User: The target is a diamine N-acetyltransferase from Bacteroidota: MSVTIRRATEKDIPRTLELIQELAVYEREPDAVVVDVDELIRDGFGDNPAYGLFVAETEKEIVGIALYYFRYSTWNGKVLYLEDLIVTESERGKGYGRKLLNAILQEADEQNCRLCTWQVLDWNEPSIEFYKAIGADLDEGWINCTVKQDQYKGIYKS

The starting design is a 73-residue minibinder: MTEREREVAAEIKRTLEARGSRDVEIFLRNDPEKGERFMLEFYANENDDELMETDTDSIDALVLAVEGYWLLM

Backbone model:
Amino acid sequence: MSVTIRRATEKDIPRTLELIQELAVYEREPDAVVVDVDELIRDGFGDNPAYGLFVAETEKEIVGIALYYFRYSTWNGKVLYLEDLIVTESERGKGYGRKLLNAILQEADEQNCRLCTWQVLDWNEPSIEFYKAIGADLDEGWINCTVKQDQYKGIYKS
Amino acid sequence: MTEREREVAAEIKRTLEARGSRDVEIFLRNDPEKGERFMLEFYANENDDELMETDTDSIDALVLAVEGYWLLM
């Protein structure tokens, strides 16, 4: 049984959204995904894509994704940020996630990134230990700050 | 390893073998700065010739790392 790791096309986006939703459920946020297929296509396949996307495809279907984008760090320059890495539950343990992660790291290297970075929920101990085991450095010192649109419209002056 | 640690290591081995992994070895290595490291080496399946290697601070951390591997890989 073979798997192909390839860049996504627009036709892959409905299945990609299913996998994004599967990951959100695993992360205990089943209602958090508000983007839809049309928005993902517009934002990923236009003139200035907001993200890159690899898919893992078997002869039957797409079974996994790796979705990423670039941040700019004034300390490190261009950095690859991995937003989503998931293999559907029934297809885990077959090495597909490793192949997707390999594609992400190769992309970071091709783009001359000094860092490839991502986040993990603090209660997700298995993933934390896996990341430590592959040599990732864990940095707990930064706090995420957010203002939602309805709030920030009241903050700035126009 | 303690008797408990050997029992946990045997369970890790059985879990990985049930999932199709082969040549599963779990052993201790001493690091002068970090102390005891719980080492795990295996091949993911019959057709994979890439050796997976990892180490953790404790056998319990190794259990979690194996679970994380299953979740992500």
């Amino acid at each position: 049984m073979s798997v192909t790791i390839r860049r996504a096309t627009e036709k892959d986006i409905p299945r990609t959204l299913e996998l994004i939703q599967e990951l959100a459920v695993y992360e205990r946020e089943p209602d958090a995904v508000v983007v839809d297929v049309d928005e993902l296509i517009r934002d990923g396949f236009g003139d200035n894509p907001a993200y890159g996307l690899f898919v893992a495809e078997t002869e039957k279907e797409i079974v996994g994704i790796a979705l990423y984008y670039f941040r700019y760090s004034t300390w490190n320059g261009k950095v690859l940020y991995l937003e989503d890495l998931i293999v559907t539950e029934s297809e885990r343990g077959k090495g597909y996630g490793r192949k997707l992660l390999n594609a992400i790291l190769q992309e970071a290297d091709e783009q001359n990134c000094r860092l490839c970075t991502w986040q993990v929920l603090d209660w997700n101990e298995p993933s934390i230990e896996f990341y430590k085991a592959i040599g990732a450095d864990l940095d707990e010192g930064w706090i995420n700050c957010t203002v939602k649109q309805d709030q920030y419209k009241g903050i700035y002056k126009s | 390893m303690t008797e408990r640690e050997r029992e946990v290591a045997a369970e890790i081995k059985r879990t990985l073998e049930a999932r199709g992994s082969r040549d599963v070895e779990i052993f201790l290595r001493n690091d002068p700065e970090k102390g005891e490291r719980f080492m795990l080496e295996f091949y993911a399946n019959e057709n994979d010739d890439e050796l997976m290697e990892t180490d953790t601070d404790s056998i319990d951390a190794l259990v979690l790392a194996v679970e994380g591997y299953w979740l992500l890989m």

Where do they meet?

Model: The binder's second helix lies against a target helix bearing Pro126, Glu129 and Phe130. The binder's terminal Met73 hydrogen-bonds to the backbone of target Gly95, Tyr96 and Gly97, while binder Glu50 and Met52 meet target Arg98. Nothing here is measured: all structures and effects on binding are computed predictions.

User: Is L72I positive, negative or null for affinity?

Model: Null, as predicted. Binder Leu72, in the second helix, rests against target Ser127, Phe130 and Tyr131. With isoleucine the binder sits differently, and this residue meets target Tyr26, Ile86, Val87 and Arg92. The new arrangement offers no advantage, so the starting design remains the baseline for comparison.

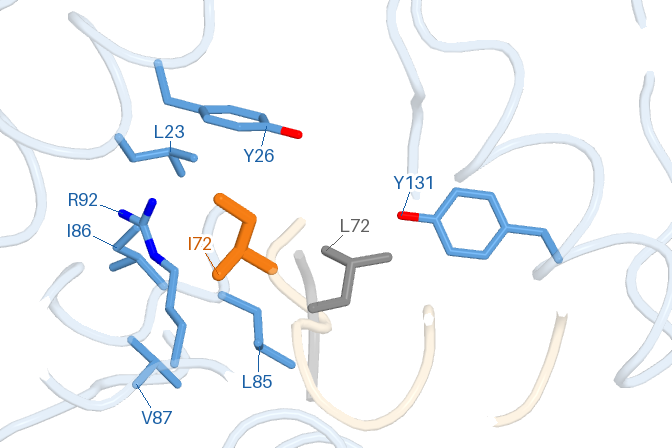
L72I near target Tyr26, Val87 and Tyr131, with the old side chain gray, the new one orange and target residues blue. Each close-up shows one of several predicted models, with close polar atoms joined by dashes; the text follows the consensus of the predictions, so the two can differ.

User: Would L71E leave binding unaffected?

Model: Yes, predicted binding is essentially unaffected. Binder Leu71 touches target Tyr26 and Pro126, and its backbone hydrogen-bonds to target Arg92. The glutamate design cannot be placed reliably, so contacts cannot explain the result. Leucine stays.

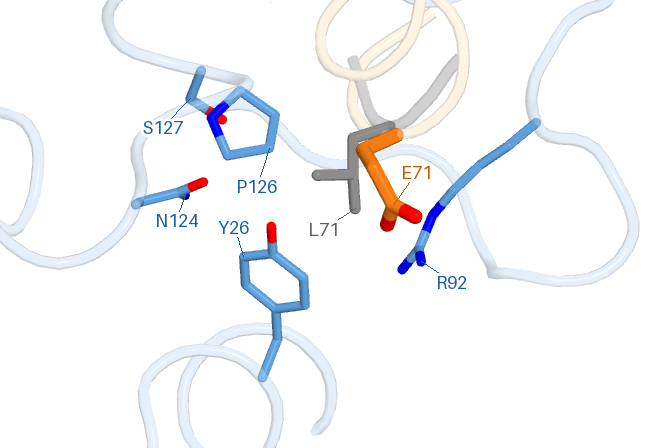
L71E beside target Tyr26, Arg92 and Pro126.

User: Would E67N be worth keeping?

Model: Not especially; modelled binding barely changes. Either side chain at this helix position leans on target Pro126, suggesting that the charge is dispensable. Binder Asn45 and Tyr69 gain hydrogen bonds to the backbone of target Lys94 and Gly95, respectively, without evident benefit.

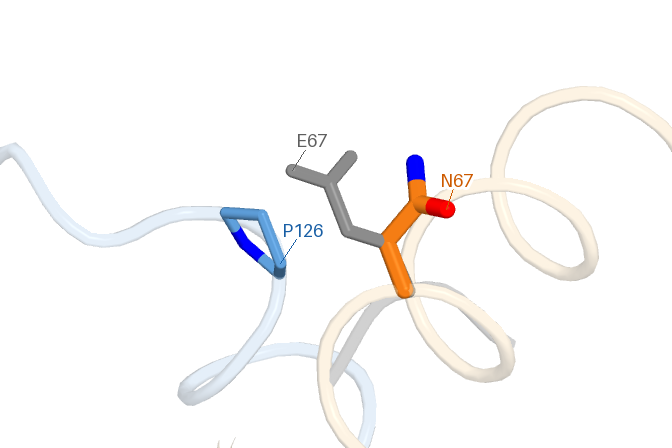
E67N beside target Pro126.

User: Does the D48Y design bind more tightly or more loosely than the baseline?

Model: Neither; it is expected to bind about as well. Aspartate and tyrosine both lack lasting target contact from this binder loop, which probably explains why. The baseline stands.

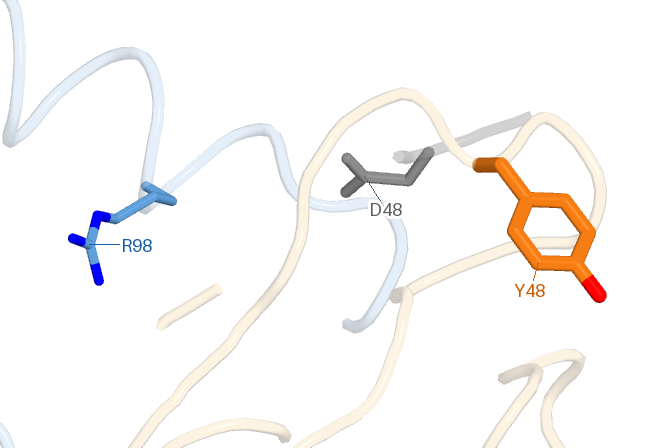
D48Y with target Arg98.

User: Would R14A make binding weaker or stronger?

Model: Probably neither; the predictions are roughly equal. Position 14 lies in the binder's first helix, away from the target, and neither residue engages it. Arginine stays.

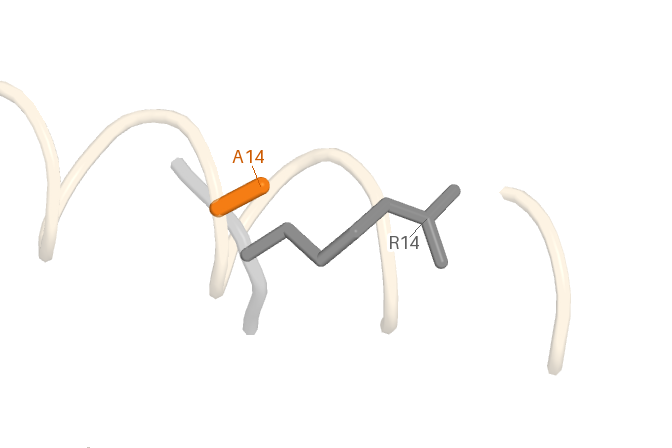
R14A, with no target residue close enough to draw.

User: Does the A61R design bind more tightly than the baseline?

Model: No, about as tightly, by prediction. Ala61, in the binder's second helix, only grazes target Glu129. Arginine reaches it and forms a salt bridge, but also approaches the positive target Lys132. Attraction and repulsion may cancel, and alanine stays.

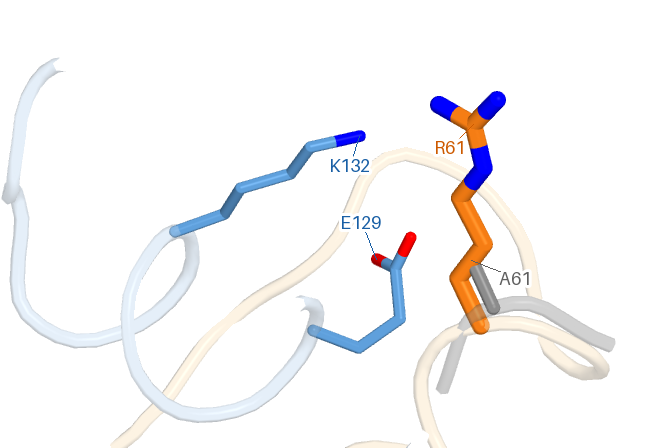
A61R near target Glu129 and Lys132.

User: How does A61K rate for affinity: positive, negative or null?

Model: Most likely null, in the model. Lysine also lies against target Glu129 and near target Lys132, though without the salt bridge, and binder Glu50 settles against target Arg98. This mixed-charge patch seems to reward neither positive residue, so the baseline is unchanged.

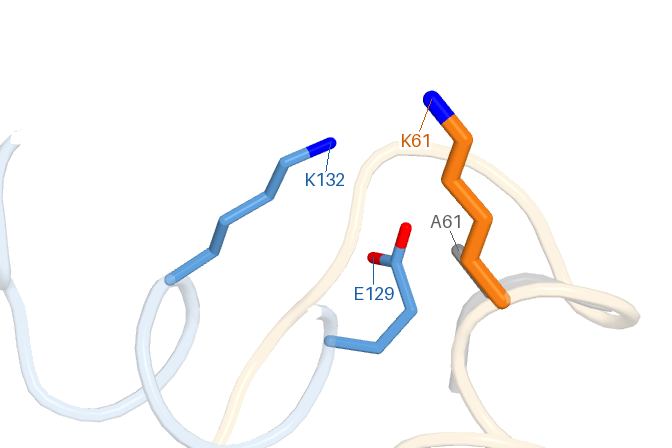
A61K near target Glu129 and Lys132.

User: Is it true that M73F leaves binding unaffected?

Model: Yes, computed binding is much the same. Phenylalanine keeps methionine's contacts with target Gly97, Arg98 and Phe130 and adds Leu85, while its backbone bonds shift to target Gly93 and Tyr96. Binder Asn45, Asp48 and Glu50 gain polar contacts, but the salt bridge from Glu50 to target Arg98 goes, and binder Leu72 leaves target Phe130. Gains and losses plausibly balance; methionine stays.

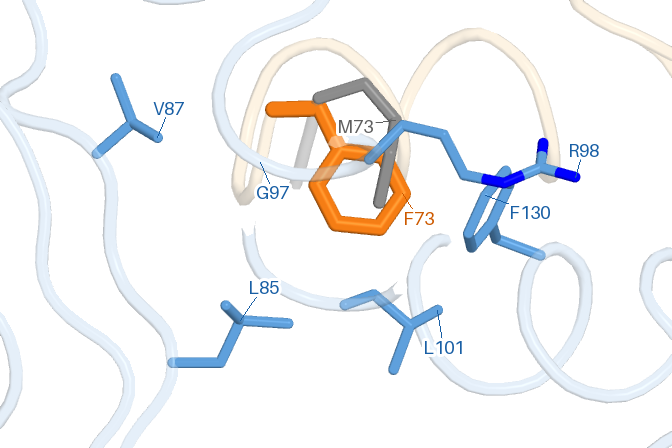
M73F among target Leu85, Gly97, Arg98 and Phe130.

User: If L71Q were adopted, would it be worth keeping?

Model: Yes, predicted binding improves greatly, and this becomes the baseline. Glutamine preserves leucine's packing and backbone bond, and adds a hydrogen bond to target Tyr26. Elsewhere, binder Asn45 bonds to the backbone of target Lys94, binder Glu50 bonds to target Asn102, and binder Thr54 meets target Ala133. Binder Trp70 loosens from target Arg92, and binder Met73 loses its bond to target Gly95.

A neutral amide probably suits the tyrosine hydroxyl. Glutamate, similar in size, brings no gain, perhaps because its charge is costly to bury.

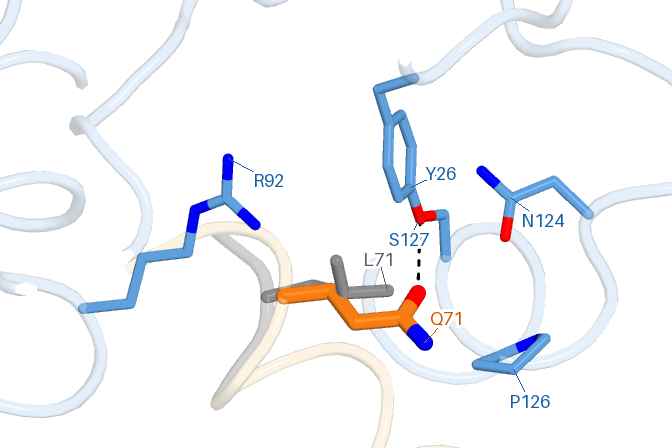
L71Q beside target Tyr26, Arg92 and Pro126.

User: Does adding N45W make binding tighter or looser than this baseline?

Model: Far looser, by prediction. Binder Asn45 reaches from a loop to hydrogen-bond with the backbone of target Lys94; with tryptophan, no dependable binding arrangement emerges. The large ring may break that bond and crowd the target loop. Asparagine stays.

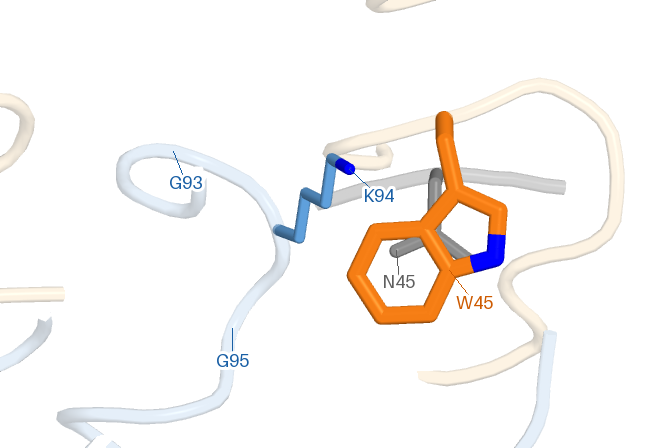
N45W beside target Gly93, Lys94 and Gly95.

User: Would the A44D design bind more weakly or more strongly?

Model: Much more weakly, the model suggests. Ala44, in the same binder loop, nestles against target Lys94, whereas the aspartate design has no trustworthy placement. A nearby lysine does not guarantee a salt bridge, and a larger, charged group may fit poorly so near the target backbone. Alanine stays.

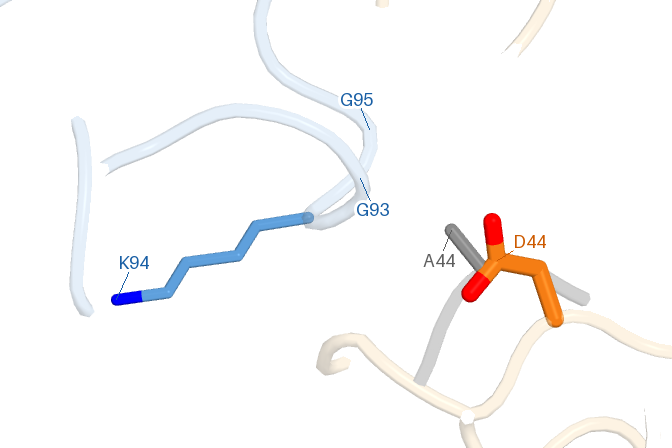
A44D beside target Gly93, Lys94 and Gly95.

User: Does the A65V design bind more tightly than the baseline?

Model: No, it is predicted to bind less tightly. Ala65, in the binder's second helix, touches target Glu129, and valine also reaches target Ala133. However, binder Thr54 and Asp55 lose their packing and backbone bond, respectively, with that alanine, and binder Glu50 loses its bond to target Asn102. The added bulk may displace the binder's third strand, so alanine stays.

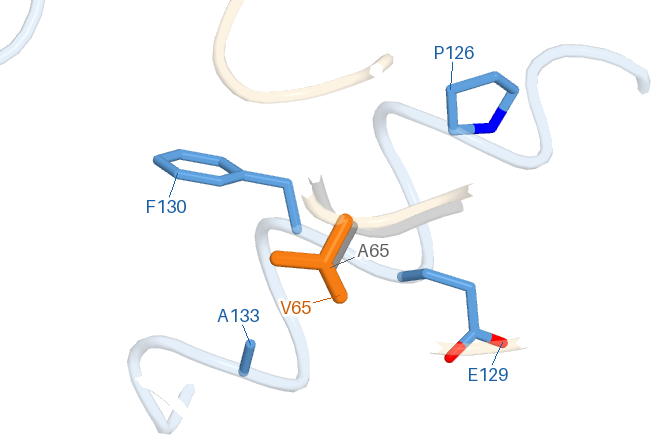
A65V near target Glu129, Phe130 and Ala133.

User: Rate W70F as positive, negative or null for affinity.

Model: Positive, according to the prediction, and it joins L71Q in the baseline. Binder Trp70 only brushes target Arg92 and Gly93, while phenylalanine sits against Gly93. The smaller ring probably fits better on the backbone that glycine leaves exposed.

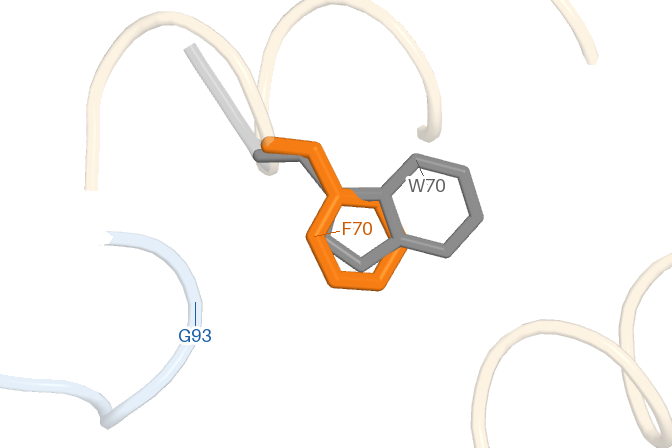
W70F beside target Gly93.

User: Would T54L leave binding unaffected?

Model: No, binding is expected to rise, and the substitution is carried forward. Thr54, on the binder's third strand, contacts target Ala133. Leucine keeps that contact and extends to target Phe130, likely covering more of this hydrophobic patch.

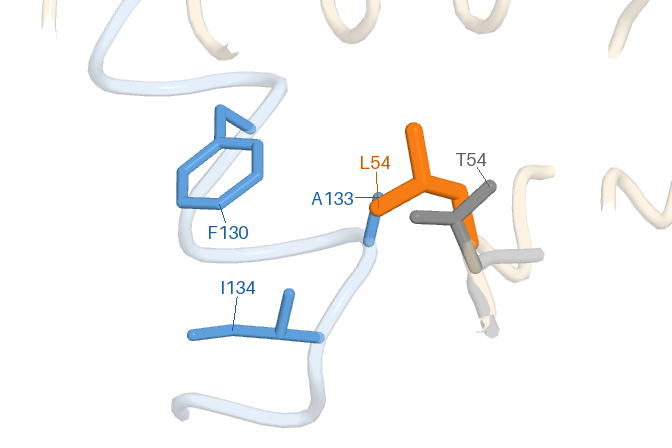
T54L near target Phe130, Ala133 and Ile134.

User: Is L64K worth adopting?

Model: Not especially; computed binding hardly moves. Binder Leu64, in the second helix, spans target Glu125, Pro126 and Glu129, while lysine touches only Glu129. A positive charge near these acids may offset the lost packing, though no salt bridge appears. Leucine stays.

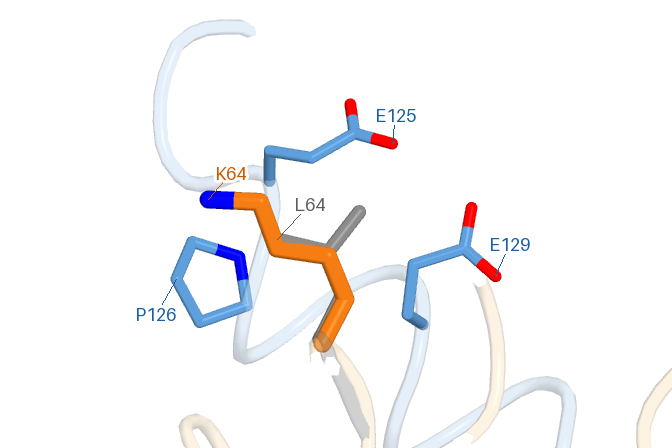
L64K near target Glu125, Pro126 and Glu129.

User: Does Y69D tighten or loosen binding?

Model: It loosens predicted binding sharply and is not kept. Binder Tyr69, on the same helix, bridges target Gly93 and Phe130. The aspartate design cannot be positioned with confidence, but a short, charged side chain presumably cannot replace that aromatic packing.

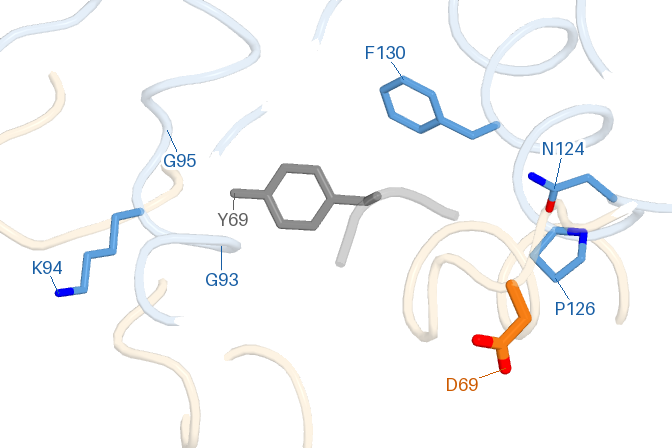
Y69D laid onto the earlier design's pose, near target Gly93 and Phe130.

User: Which design is best overall?

Model: The one carrying T54L/W70F/L71Q, which has a confidently modelled interface and is predicted to bind far better than the start: MTEREREVAAEIKRTLEARGSRDVEIFLRNDPEKGERFMLEFYANENDDELMELDTDSIDALVLAVEGYFQLM

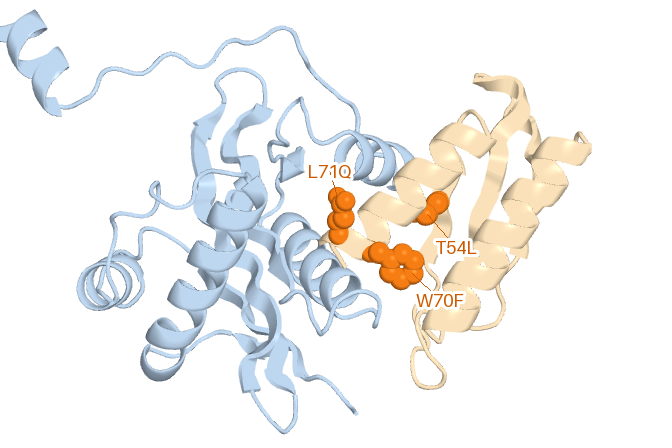
The whole complex, with the target pale blue, the binder pale orange and the T54L/W70F/L71Q side chains as orange spheres.

User: What does this target want from a binder?

Model: The predictions favor a neutral hydrogen-bonding glutamine at binder position 71, facing target Tyr26, and phenylalanine at binder position 70, against target Gly93. They also favor hydrophobic cover for target Phe130, supplied by binder Leu54 and Tyr69 along with Met52, Leu72 and Met73. Backbone bonds complete the modelled interface, from binder Met73 to target Tyr96 and Gly97, and from binder Asp55 to target Ala133.

On the binder, they favor keeping alanine at 44 and 65 and asparagine at 45, and avoiding aspartate at 44 or 69, tryptophan at 45 and valine at 65. Positive charge at 61 or 64 brings no expected gain, so an added contact is best judged alongside what it repels or displaces.